# Nanobody replacements against a CGNR zinc finger protein

The target was a zinc finger CGNR domain-containing protein from Actinomycetes.

Target sequence: MDTAEARAIDEALLIDLLNTTPVVDDQPIDLLAGVADGRDWLSARGGTGSVEELRVCRAVRDDLQRVVRGEASPSSLRTYLDGLSRVPVLTDDALDWNLQVAEDRRLAARIVLAWAEIRETIPGALRPCANDECRLFLLDRSRAGTARWCSMATCGNKMKARRHRARAAGD

Starting nanobody, numbered sequentially along the chain: QVQLVESGGGLVRTGGSLRLSCAASGSIFNAYLMKWYRQAPGLQREWIATISSSGNTFYASSVEGRFTGSRENEETVYLYLNNLEPEDTAVYYCEVYIWKNGLSYWGQGTQVTVSS

Every structure and every effect on binding below was predicted by a model, not measured.

## Round 1: A31→G + S54→M + N56→Y

In the binder, A31 had no steady contact, S54 hydrogen-bonded to target D16 and N19, and N56 lay against target I15 and L139, bonding to the latter's backbone.

The variant scored level with the parent and was not kept. G31 grazed target A44, M54 rested on D16 and N19, and Y56 kept I15 but traded L139 for a hydrogen bond to N19. Gains and losses may have cancelled.

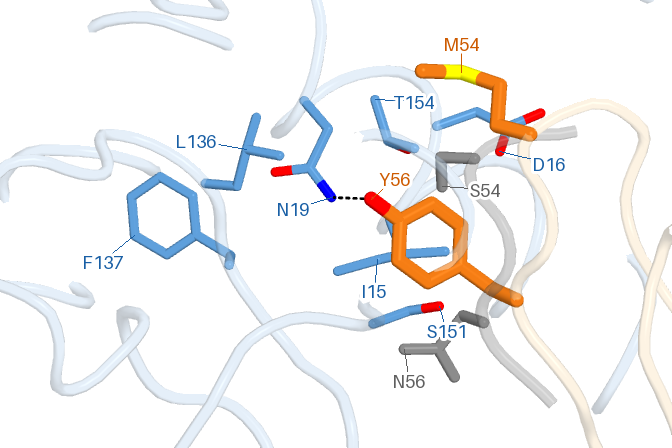
N56→Y and S54→M near target I15, D16 and N19, with old side chains gray, new ones orange and target residues blue. Only one of the repeated predictions is pictured each time, with dashes for its possible hydrogen bonds; a bond that most other predictions lack is treated as absent in the text.

## Round 2: S52→V + S53→N + W99→Q

The binder's CDR2 serines 52 and 53 both hydrogen-bonded to target D16, while W99 in CDR3 covered target I9, A12, L13 and R45.

This design was a far poorer predicted binder, and no reliable complex emerged. Valine lacks serine's hydroxyl and glutamine lacks tryptophan's broad ring, so either loss could have contributed.

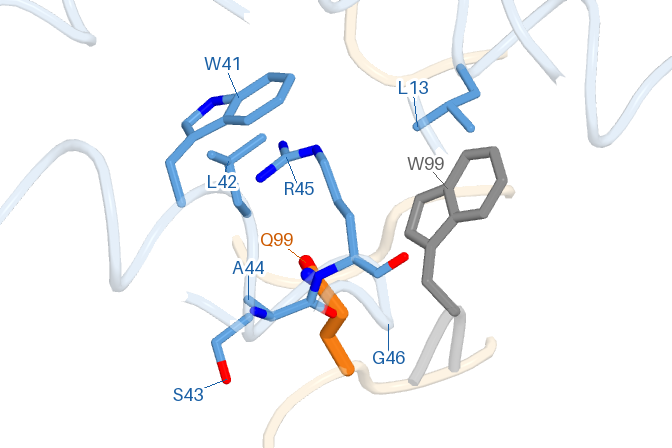
W99→Q near target L13, A44 and R45.

## Round 3: F58→K

Binder F58, in CDR2, sat against target A8, E11, A12 and L139.

By the model, the variant was much less likely to bind, and its placement was uncertain. Although lysine might have paired with target E11, this largely nonpolar patch apparently needed a ring more than a charge.

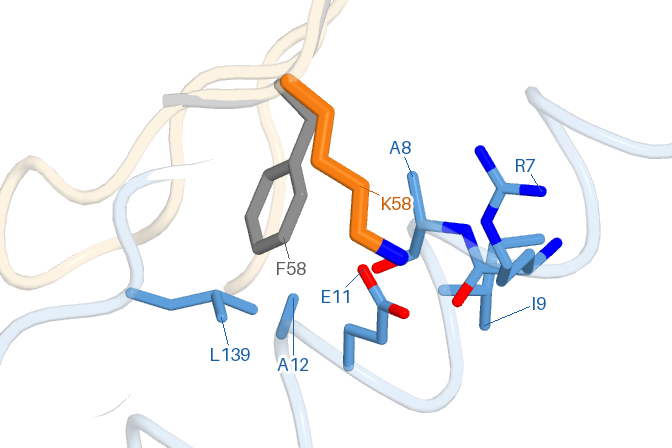
F58→K among target A8, E11, A12 and L139.

## Round 4: S54→M

Binder S54 made hydrogen bonds to target D16 and N19.

The score was essentially unchanged, and the parent stayed. Methionine lay against both residues, but its neighbors lost hydrogen bonds: binder S53 to target D16, and binder N56 to target L139. Extra packing seemed only to offset those losses.

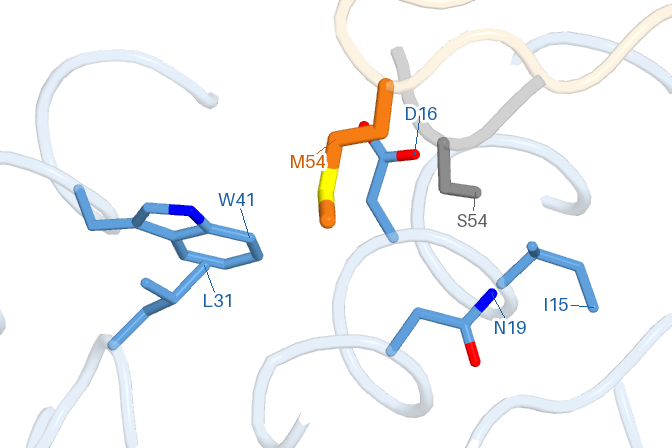
S54→M beside target D16, N19 and W41.

## Round 5: L33→I + N56→M + W99→Y

Binder L33, in CDR1, touched target I9 and A12. N56 met target I15 and L139, and W99 spanned target I9, A12, L13 and R45.

The combination scored far below the parent. Both I33 and Y99 lost target A12, while M56 touched I15 and L138 but gave up the bond to the L139 backbone. Thinner coverage of the target helix and the missing bond were both plausible causes.

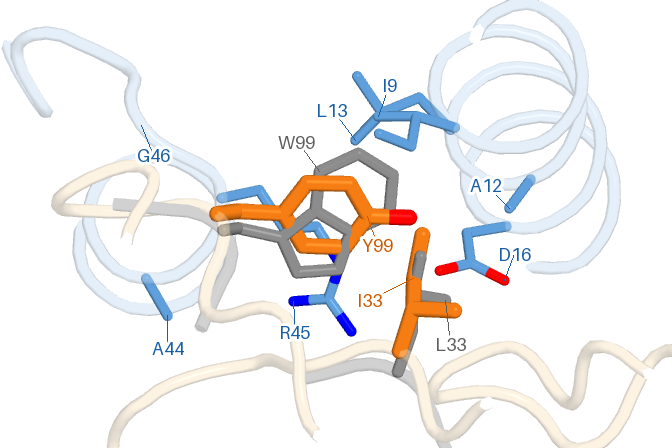
W99→Y and L33→I near target I9, A12 and L13.

## Round 6: T50→Y

Binder T50, in CDR2, only brushed target A8.

The result was greatly inferior by the score. Tyrosine pressed on target A8 and A12 and hydrogen-bonded to the A8 backbone, but binder L33, S52 and F58 each lost a contact with that helix. The ring probably crowded its neighbors, showing that new contacts can come at the expense of established ones.

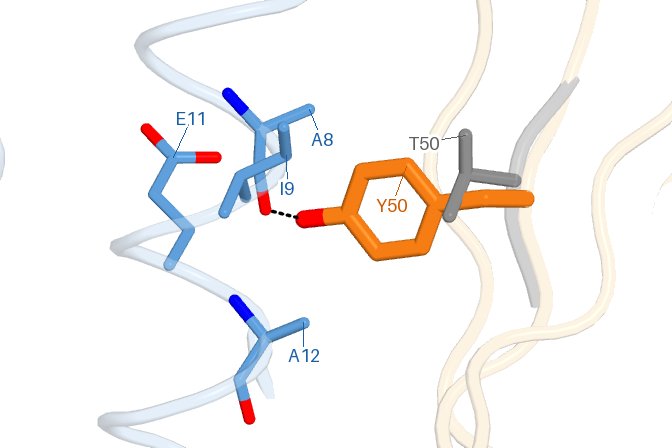
T50→Y beside target A8 and A12.

## Round 7: K35→I + F58→M + K100→R

Binder K35 formed a salt bridge with target E5, F58 covered target A8, E11, A12 and L139, and K100 skimmed target S43, A44 and G46.

The variant was a poorer predicted binder. I35 could not make the salt bridge, and M58 retained only target A12 and L139. R100 gained a backbone hydrogen bond with target A44, apparently too little to compensate.

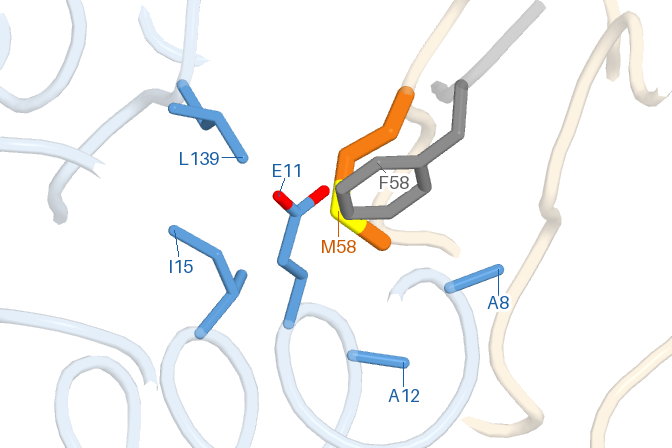
F58→M near target A8, A12 and L139.

## Round 8: Y32→A + N56→Y + W99→Y

Binder Y32 had no lasting contact. N56 touched target I15 and L139, and W99 lay over target I9, A12, L13 and R45.

This design scored above the parent and replaced it. Y56 kept the bond to the target L139 backbone while packing against I15, L138 and L139. Y99 lost target A12 but hydrogen-bonded to the I9 backbone, and A32 made no steady contact. Rings combining packing with hydrogen bonding may have helped, but both tyrosines had appeared in unsuccessful combinations, so no single replacement could be credited.

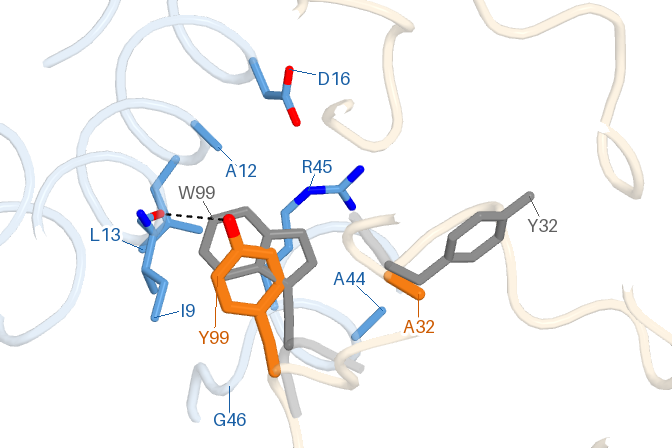
W99→Y and Y32→A, with target I9, L13 and R45.

## Round 9: Y56→R

In the new parent, binder Y56 rested on target I15, L138 and L139 and bonded to the L139 backbone.

Arginine made binding far less likely, by the model, which found no convincing arrangement of the chains. A long, charged side chain was presumably ill suited to this hydrophobic surface.

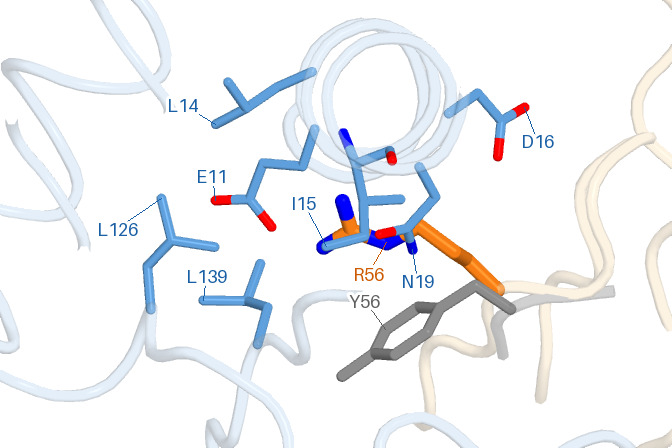
Y56→R near target I15, N19 and L139.

## Round 10: T50→I + Y99→V + K100→S

Binder T50 touched target A8, Y99 engaged target I9, L13 and R45, and K100 grazed the target loop around G46.

The variant was inferior by the score. I50 reached target I9 as well as A8, but V99 left I9 and L13 for target residues 43 to 46, and S100 held no steady contact. Losing the ring's hold on the helix was a likely contributor.

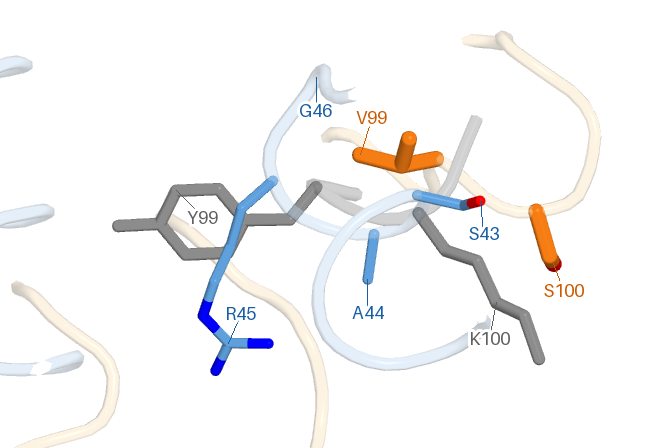
Y99→V and K100→S beside target S43, A44, R45 and G46.

## Round 11: S54→M

In this parent, binder S54 hydrogen-bonded to target D16 but no longer to N19.

The variant was a better predicted binder and became the parent. M54 packed against target D16, N19 and W41, while binder Y56 shifted from target L138 and L139 to N19. The same replacement had been neutral in round 4. Here serine had fewer bonds to surrender and methionine reached the W41 ring, which may explain the difference.

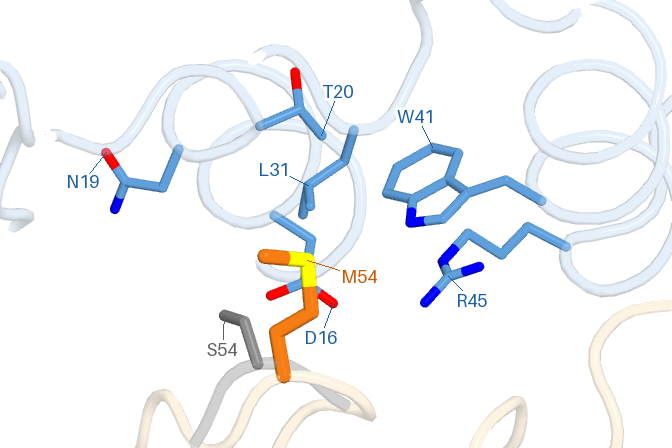
S54→M among target D16, N19 and W41.

## Round 12: T50→N + Y97→K + Y99→E

Binder T50 lightly touched target A8, Y97 leaned on target I9, and Y99 contacted target I9, L13 and R45.

The design fell far below the parent in score. N50 made only glancing contacts, K97 made no steady ones, and E99 moved to target A44, R45 and G46. Replacing both rings with charges probably left the helix's hydrophobic face poorly covered.

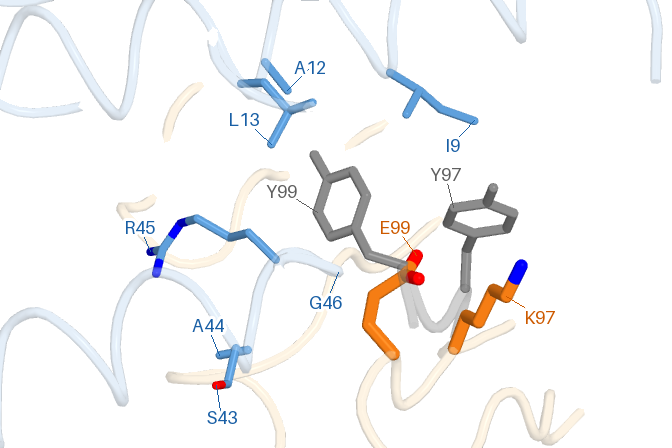
Y99→E and Y97→K near target I9, L13 and R45.

## Round 13: F29→S + A31→G + Y56→H

Binder F29 had no persistent contact, A31 touched target A44, and Y56 lay on target I15 and N19, hydrogen-bonding to the latter.

This variant was superior by the score and was carried forward. H56 kept target I15 and regained L139, including the backbone bond, while S29 and G31 only skimmed the target around A44. The smaller polar ring may have fitted better beside binder M54, although the CDR1 replacements could also have contributed.

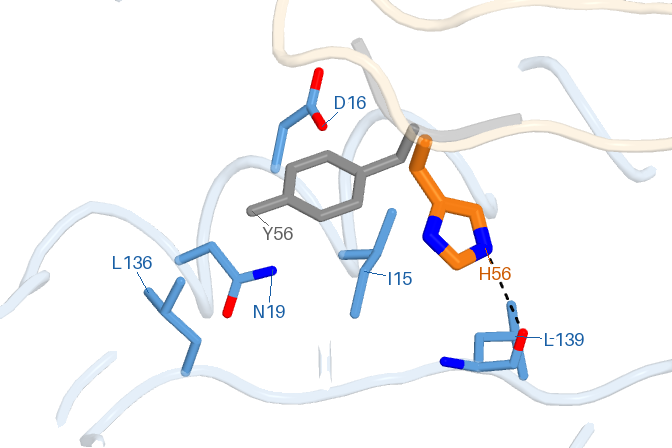
Y56→H near target I15, N19 and L139.

## Round 14: G31→S

Binder G31 made only faint contact with target A44 and R45.

Serine produced a much poorer predicted binder. S31 had no steady contact, but so small a loss hardly explained the drop. Glycine may have allowed a loop shape that this parent needed, though earlier parents had tolerated alanine.

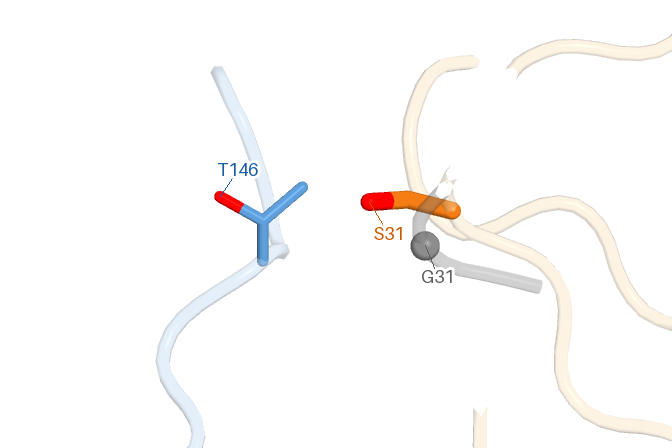
G31→S, shown with target T146.

## Round 15: L33→R + S52→T + S53→R

Binder L33 touched target I9, S52 hydrogen-bonded to target D16, and S53 bonded to both D16 and R45.

By the model, this combination was far less likely to bind, and it yielded no dependable structure of the complex. The arginines may have put charge against target I9 and beside target R45, but their effects could not be separated from the threonine's.

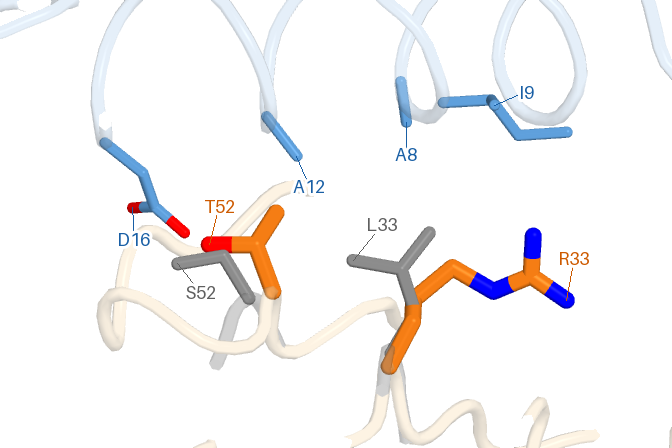
L33→R and S52→T near target I9, A12 and D16.

## Round 16: N30→W + M54→W + H56→R

Binder N30 brushed target A44 and R45, M54 nestled against target D16, N19 and W41, and H56 met target I15 and L139.

The variant scored far below the parent and could not be placed with confidence. Arginine at binder position 56 had been damaging alone in round 9, so little could be concluded about either tryptophan.

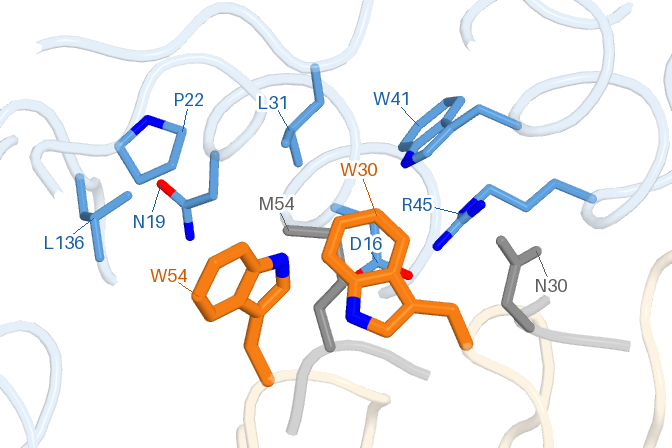
M54→W and N30→W, with target D16, N19, W41 and R45.

## Round 17: Y99→S

Binder Y99 covered target I9, L13 and R45 and bonded to the I9 backbone.

Serine was markedly inferior by the score, with no trustworthy binding geometry. It retained a hydroxyl but lacked tyrosine's reach and surface, suggesting that the ring was central to this contact.

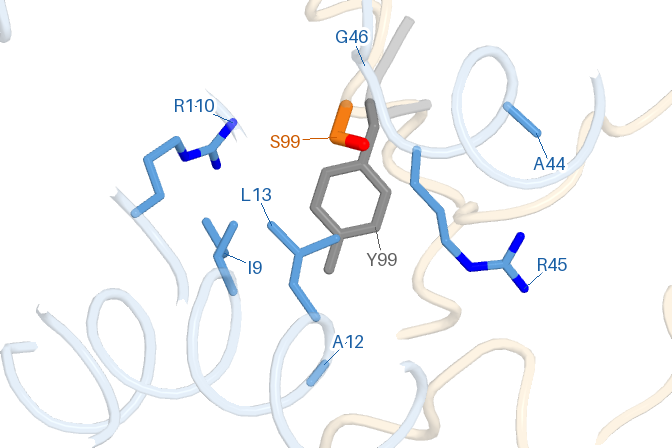
Y99→S near target I9, L13 and R45.

## Round 18: Y97→D

Binder Y97, in CDR3, rested against target I9.

The replacement gave a poorer predicted binder. D97 made no steady contact, and binder Y99 and M54 lost hydrogen bonds to target I9 and D16, respectively. A short, charged side chain probably could neither cover isoleucine nor support the neighboring ring.

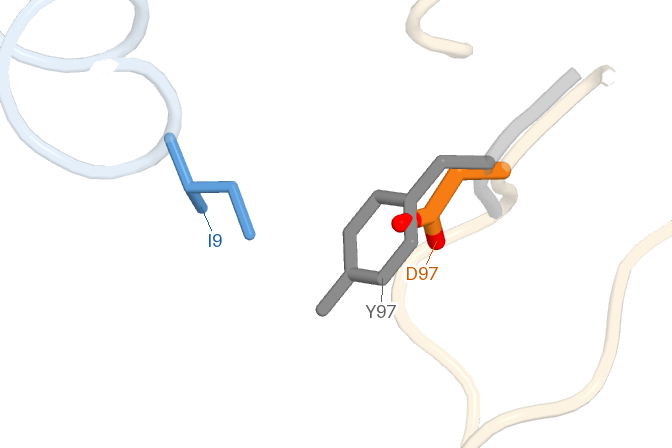
Y97→D beside target I9.

## The resulting design

The best design came from round 13 and carried F29→S + A31→G + Y32→A + S54→M + N56→H + W99→Y. It was a far better predicted binder than the starting nanobody, with a confidently modelled interface.

Final sequence: QVQLVESGGGLVRTGGSLRLSCAASGSISNGALMKWYRQAPGLQREWIATISSMGHTFYASSVEGRFTGSRENEETVYLYLNNLEPEDTAVYYCEVYIYKNGLSYWGQGTQVTVSS

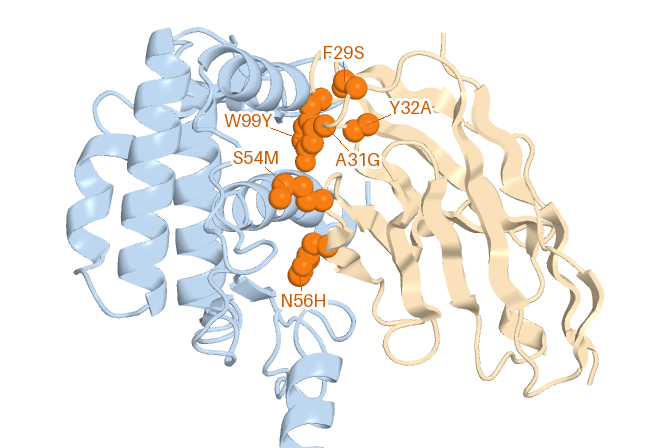
The final complex, with the target pale blue, the binder pale orange and side chains that differ from the start as orange spheres.

## What the predictions favor

The predictions favored aromatic cover for the target helix bearing A8, I9, A12 and L13, supplied by binder F58, Y97 and Y99, with L33 alongside. At binder position 56, a ring able to hydrogen-bond suited target I15 and L139, with histidine in the best design. Methionine at 54 helped in the setting where it reached target W41.

Polar contacts framed this patch. Binder S52 and S53 bonded to target D16, K35 and Y37 engaged target E5, and E64 paired with target R143. Binder W47 also packed against target A4 and E5. None of these was replaced alone, so their individual importance remained uncertain.

The predictions argued against lysine at binder position 58, arginine at 56, aspartate at 97, a small side chain at 99, a bulky ring at 50 and serine in place of G31. This target appeared to want rings over its hydrophobic surface, hydrogen-bonding partners at the edges, and enough room for both to settle.